A minibinder against a LexA family transcriptional regulator

The surface covered by the binder was a stretch of β-strands and adjoining loops on a LexA family transcriptional regulator from Chitinophagaceae, where nonpolar side chains lay among polar and charged ones. The binder, 71 residues long, set a loop and a strand against this surface, with its second helix alongside. All structures and outcomes described here were predicted by computer, and none was measured.

Target sequence: MDARDYFSPAGNEDRALPASLEAVDESTMGIDLNEQLIRNKAATFFMRVNSDAMSGAGIQEGDVVIVDRSLPPSSGKVVIASVNGELLIRRLEKQGTHGARLVPASKLAPIALDHFSEKMIWGVVTYVIHHV

Starting binder sequence: QSIEEIKEELKKRLKEMKERNGDAGIFEIVASFGDLTVAIMPPNPDYWEESFEDLMEMLEELAEEARRERQ

Here is the predicted structure of the unmutated complex.
Amino acid sequence: MDARDYFSPAGNEDRALPASLEAVDESTMGIDLNEQLIRNKAATFFMRVNSDAMSGAGIQEGDVVIVDRSLPPSSGKVVIASVNGELLIRRLEKQGTHGARLVPASKLAPIALDHFSEKMIWGVVTYVIHHV
Amino acid sequence: QSIEEIKEELKKRLKEMKERNGDAGIFEIVASFGDLTVAIMPPNPDYWEESFEDLMEMLEELAEEARRERQ
């Protein structure tokens, strides 16, 4: 195989080879995390995690979570909930029309919400940012 | 720091921002509630009023819940 076959600018070798890299400029390499991660800027908040309540789900103390208040809180989502004057990070598990549980990913016990109201859910967690 | 103190500091910072330049300056009020620490700062001048309203509503709900829990 000739080395020039690897560098053909119009060939499909660009998909495996460097010609498409030569065409890349800063405008095509620009990644804007606001555009990638934020669906609704007015409803999006960043919060730092203070506990290991969700550590089994990969959400560690010290992480930053992206919270979207415009998303409906559906079963299975990780949510920020207000309970007894505290903000908690938990997985929402809906149980029928009026029941729900806030489920940790840790040794903590689930919290039963016998009279669940969606207003208890402040927002839905969409991303975790972990600094290594 | 009580929720009421956090609300008053937030109102003060909002007033200061409006008086000094009207655009987002970088300020931060950091408050912890249970599992989370909230950094209260204006992310974008076009949206900061809406964000403050949401945060004030959150703080009021937390305060109301705390009052019910103590009674």

Each candidate was made from the best design up to that point, the baseline, and compared with it.

The first candidate carried T37D in the binder's strand. T37 paired its backbone with target R48 and hydrogen-bonded to target N50. The mutation was predicted to be neutral and was not kept. Aspartate preserved both interactions and rested against N50, suggesting that another short, polar side chain could do the same job.

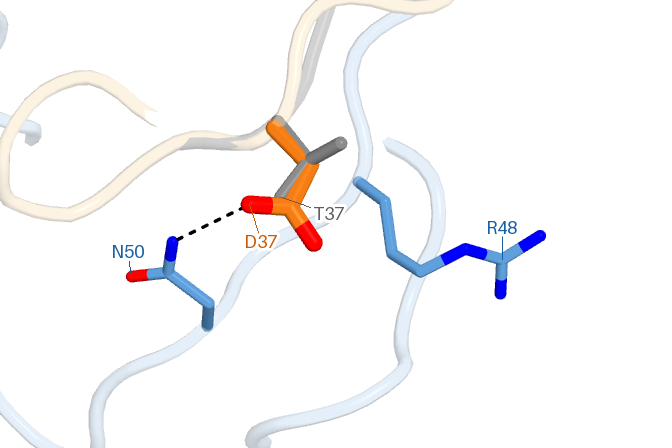
T37D beside target R48 and N50, with the old side chain in gray, the new one in orange and target residues in blue. In every panel, a dashed line is a polar contact in that particular model; the text counts only contacts that most of the models share.

D54A altered the binder's second helix, where D54 lay against target F45 and R69 and formed a salt bridge with the arginine. This candidate ranked better and became the baseline. Alanine gave up the salt bridge but still touched both residues, and its backbone gained a hydrogen bond to target W122. A small nonpolar group probably suited these aromatic neighbors better than a carboxylate, which is costly to strip of water.

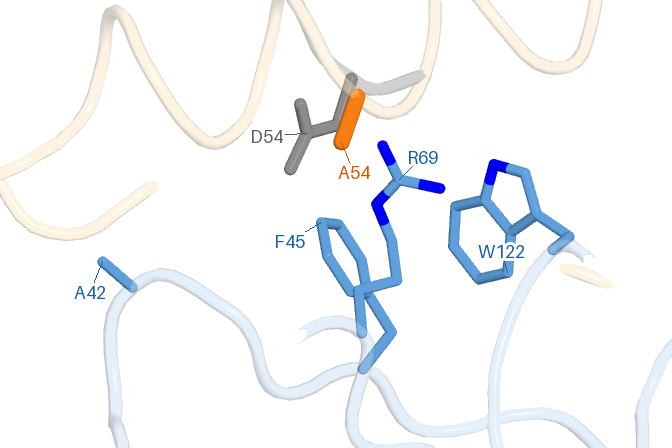
D54A with target A42, F45, R69 and W122.

Farther along the helix, E69A shortened a binder glutamate that leaned on target N84. The ranking was essentially unchanged, and the baseline stood. Alanine made no lasting contact with the target, so the contact with N84 appeared to contribute little.

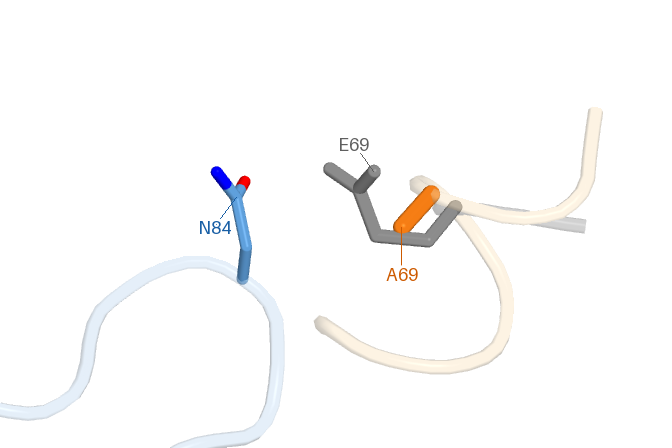
E69A near target N84.

A66L enlarged a binder residue that only grazed target G85. The candidate ranked worse and was set aside. Leucine did make fuller contact with G85, so the contacts alone did not explain the decline, although the extra bulk may have crowded the target loop.

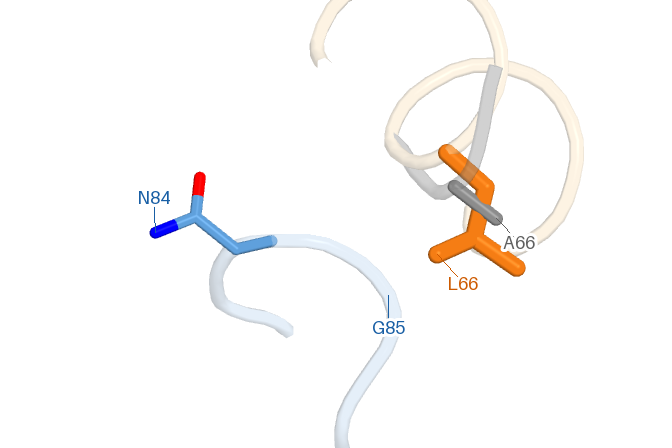
A66L with target N84 and G85.

The next candidate combined T37S, E61K and E65R. Binder T37 held target R48 and N50, while E61 just brushed target S82. Binder E65 lay along target S82, V83 and N84, hydrogen-bonding to S82 and to the backbone of V83, N84 and G85. Together the mutations were predicted to weaken binding greatly, and they were discarded. Serine kept the backbone pairing but lost the bond to N50, lysine had no stable partner, and arginine only skimmed S82. Binder S32 gained a bond to N50, but binder G34, V38 and A54 all lost contacts. The vanished E65 network was a plausible cause, though the mutations could not be separated.

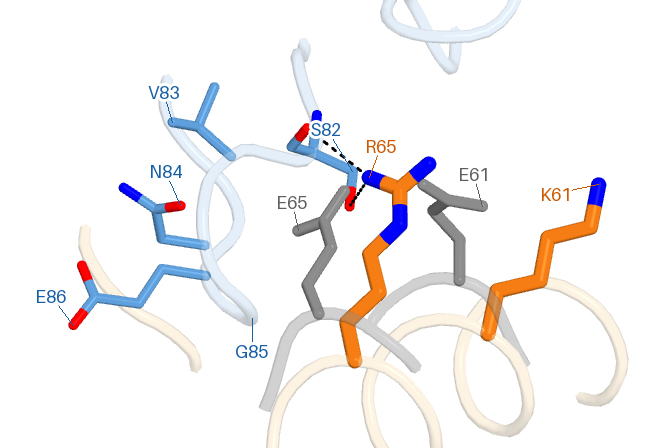
E65R and E61K with target S82, V83, N84, G85 and E86.

E65M, on its own, put methionine in place of the glutamate bonded to target S82 and the V83 to G85 backbone. It was predicted to be strongly deleterious, and the binder could no longer be placed reliably on the target. Methionine has similar reach but is a poor hydrogen-bond acceptor, which suggested that the carboxylate mattered more than length.

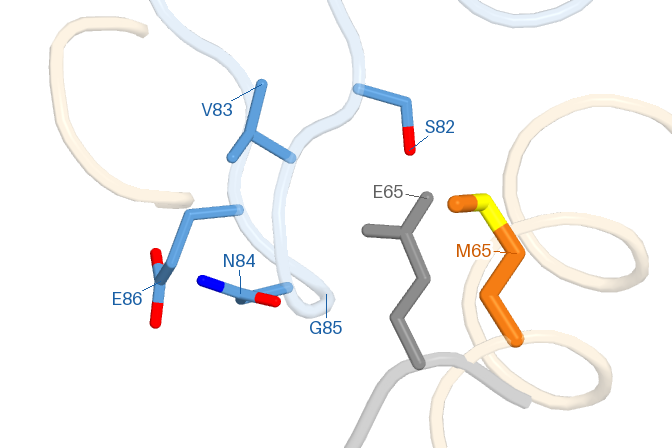
E65M with target S82, V83, N84, G85 and E86.

P43E, S51H and E61K were then introduced together. In the baseline, binder P43 sat in a loop with no persistent target contact, binder S51 lightly touched target A42 and F45, and binder E61 brushed target S82. The set was predicted to strengthen binding and joined D54A in a new baseline. Histidine settled against A42 and F45 and hydrogen-bonded to the backbone of target K41 and T44. Lysine rested on S82, while E43 stayed clear of the target. Binder L55 also picked up contact with target W122, and binder L62 with S82. Histidine offered the most evident explanation, since its ring could both fill space and reach backbone groups, but no candidate isolated its contribution.

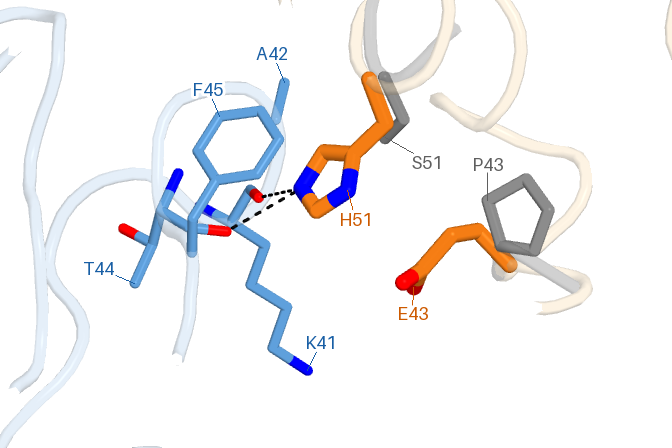
S51H and P43E with target K41, A42, T44 and F45.

G34Q added a side chain in the binder loop, where G34 made a backbone hydrogen bond to target E86. The result ranked far worse and was dropped. Glutamine kept that bond and touched target E86 and L88. Binder F33 gained a backbone bond to target N50, while binder V38 lost contact with target M47. These shifts suggested a rearranged loop, perhaps because glycine permits backbone angles that other residues resist.

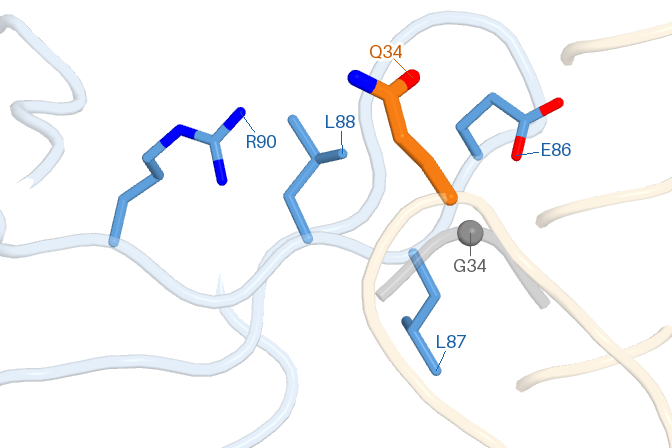
G34Q with target E86, L87, L88 and R90.

E69L placed leucine at the binder position resting on target N84. Its predicted effect was neutral, leaving the baseline in place. Leucine maintained the contact, and binder L36 additionally reached target L88 and I89. With glutamate, alanine and leucine performing alike, this peripheral position seemed to have little preference.

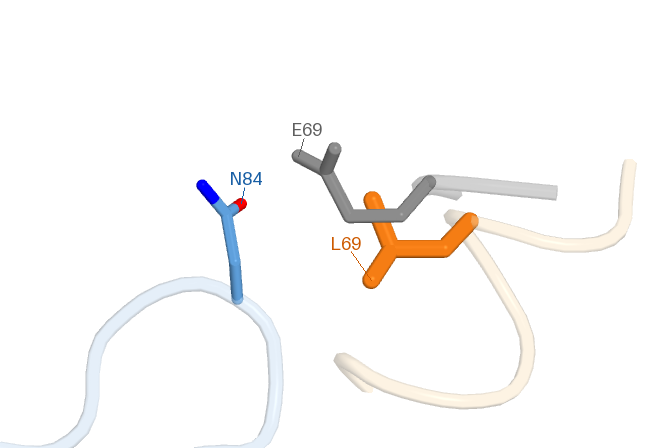
E69L near target N84.

D35R reversed a charge in the binder loop. D35 formed a salt bridge with target R90, paired its backbone with target N50 and L87, hydrogen-bonded to target S51 and the I89 backbone, and nestled against S51, L88 and I89. A large loss of binding strength was predicted, and the mutation was not adopted. Arginine retained only the pairing with N50 and contact with S51. Binder G34 and L36 lost their backbone bonds, although binder A39 newly paired with target F46. A long, positive side chain was probably ill suited to a snug polar site beside R90.

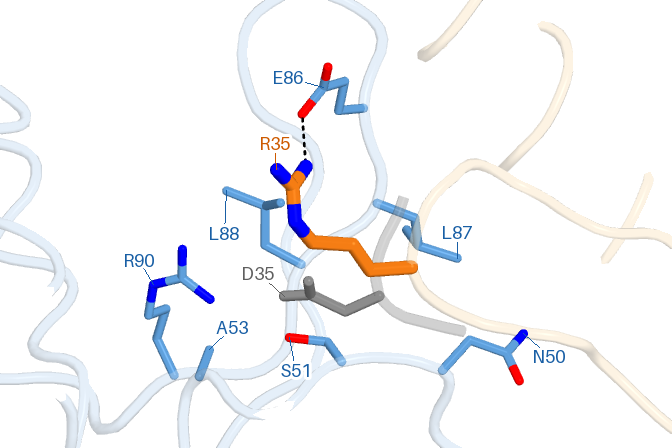
D35R with target N50, S51, A53, E86, L87, L88 and R90.

L36G removed the binder side chain lying among target M47, V49, I80 and L87, at a position whose backbone bonded to target N50. This candidate ranked much worse than the baseline. Glycine made only glancing contact with target M47, R48 and N50. Binder S32 found a bond to N50, but A54, K61 and E65 in the binder helix each lost an interaction. The mutation likely emptied a hydrophobic pocket and loosened the strand, with effects that spread to the helix.

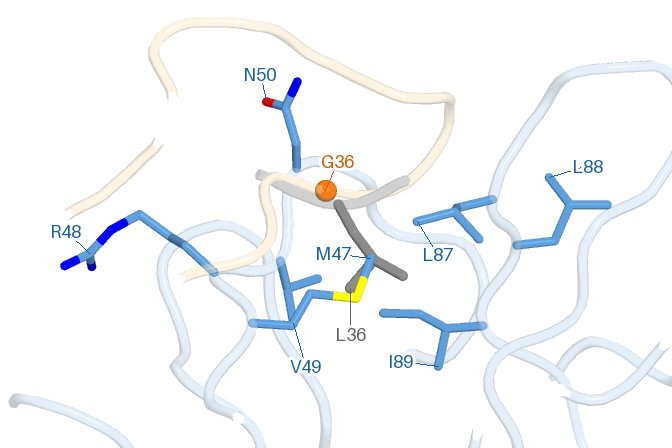
L36G with target M47, R48, V49, N50, L87, L88 and I89.

In the helix, L62H replaced a binder leucine that covered target S82, G85, E86 and L87. The change was predicted to be highly deleterious, and no dependable bound arrangement emerged. A flat, polar ring presumably fitted poorly where leucine had supplied a nonpolar surface against L87.

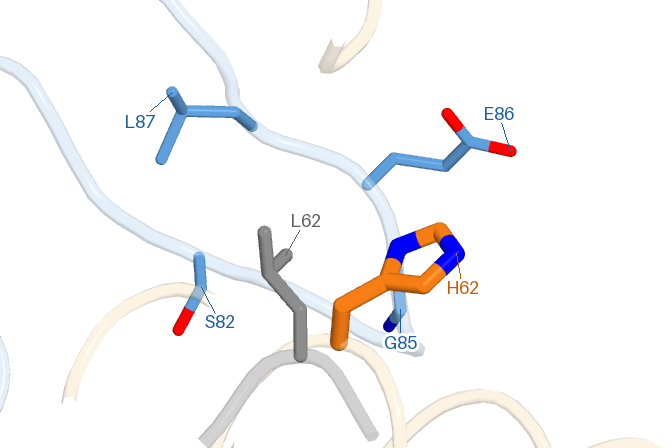
L62H, overlaid on the earlier design's pose, with target S82, G85, E86 and L87.

T37L returned to the binder threonine that paired with target R48 and bonded to target N50. It was predicted to weaken binding sharply, leaving the binder's position uncertain. Unlike threonine and aspartate, leucine has no side-chain oxygen to offer N50, and its bulk may also have hindered strand pairing.

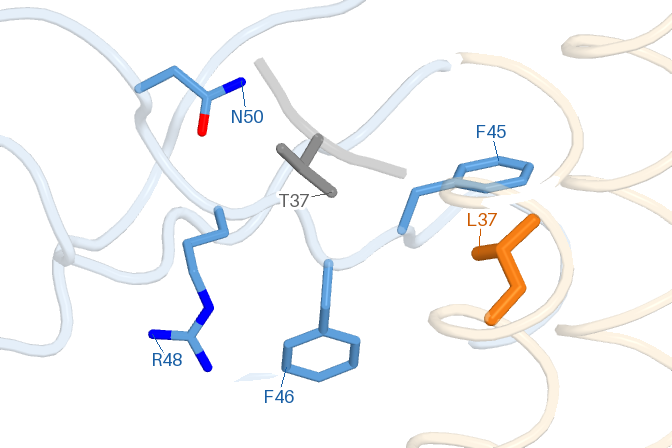
T37L, overlaid on the earlier design's pose, with target F45, F46, R48 and N50.

Another candidate joined T37F, E50T and L62K, changing the binder threonine beside target R48 and N50, a glutamate touching target A42, and the leucine over target S82 and G85 to L87. It ranked far worse and yielded no trustworthy complex. A bulky nonpolar residue at 37 and a polar one at 62 both echoed earlier losses, but neither could be singled out, and the effect of E50T remained unknown.

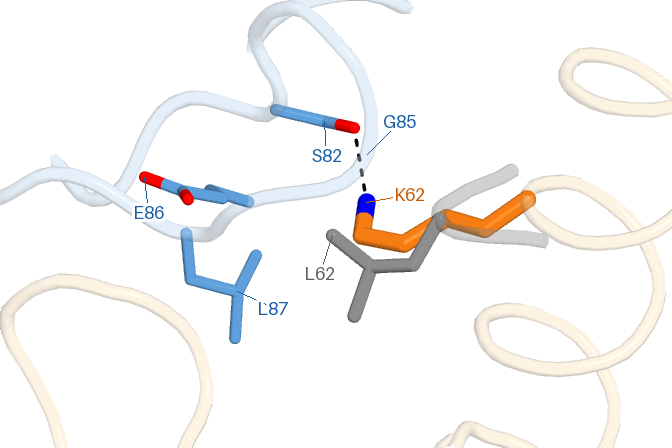
L62K with target S82, G85, E86 and L87.

E57Q, E65I and E69Y together removed negative charge from the binder helix. E57 formed a salt bridge with target R69, E65 bonded to target S82 and the following loop, and binder E69 touched target N84. The combination was predicted to be severely deleterious, with no well-defined placement on the target. By analogy with E65M, isoleucine at 65 might have been enough, although the other mutations could have contributed.

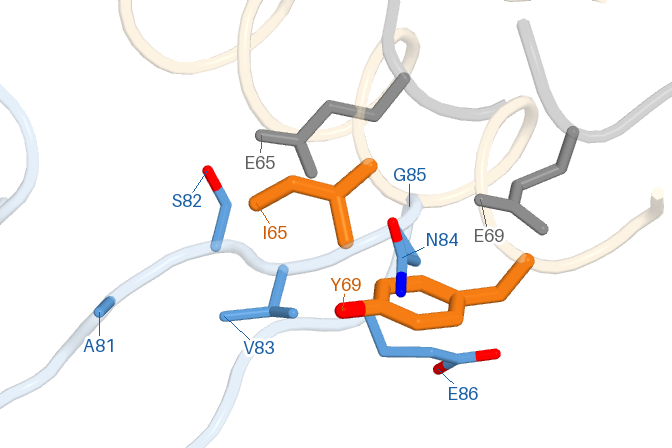
E65I and E69Y, overlaid on the earlier design's pose, with target A81, S82, V83, N84, G85 and E86.

E65H exchanged the binder glutamate that held target S82 and the V83 to G85 backbone for histidine. The candidate ranked worse and was not retained. Histidine bonded to the N84 backbone and lay against N84 and G85, but the other hydrogen bonds disappeared. Binder K61 and E69 lost their contacts, while binder L36 gained one with target L88. Preserving part of the polar network may explain why the decline was smaller than with methionine.

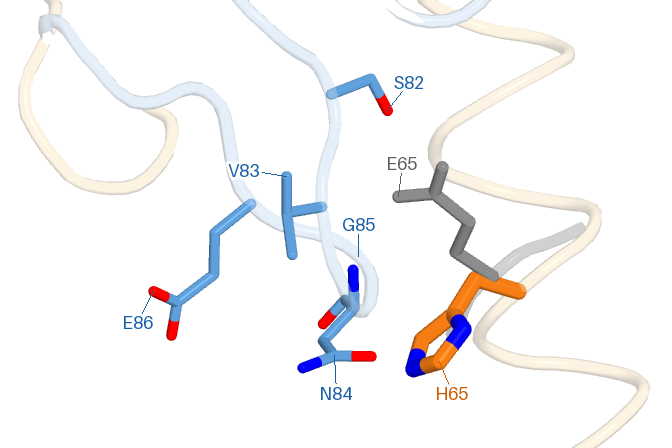
E65H with target S82, V83, N84, G85 and E86.

The best design overall carried P43E, S51H, D54A and E61K. It ranked far better than the starting binder, and its interface was predicted with confidence.

Final binder sequence: QSIEEIKEELKKRLKEMKERNGDAGIFEIVASFGDLTVAIMPENPDYWEEHFEALMEMLEKLAEEARRERQ

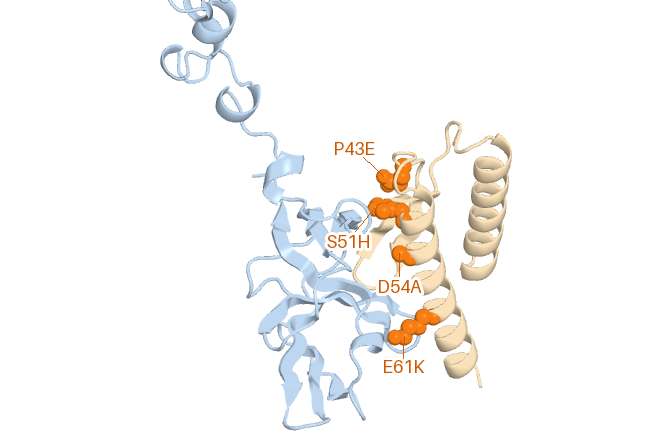
The whole final complex, with the target in pale blue, the binder in pale orange and side chains that differ from the start as orange spheres.

Against this target, the predictions favored a binder segment with glycine at 34, aspartate at 35 facing target R90, leucine at 36 in the pocket of target M47, V49, I80 and L87, and threonine or aspartate at 37 bonding to target N50. In the binder helix, they favored leucine at 62 over target L87, glutamate at 65 to hold target S82 through G85, and alanine over aspartate at 54, near target F45 and W122. Histidine at binder 51 and lysine at 61 were supported only as a set with P43E, while binder position 69 tolerated varied side chains. The changes to avoid, by these predictions, were added bulk at 34 or 66, a positive charge at 35, removal of the side chain at 36, large nonpolar residues at 37, polar residues at 62 and loss of the carboxylate at 65.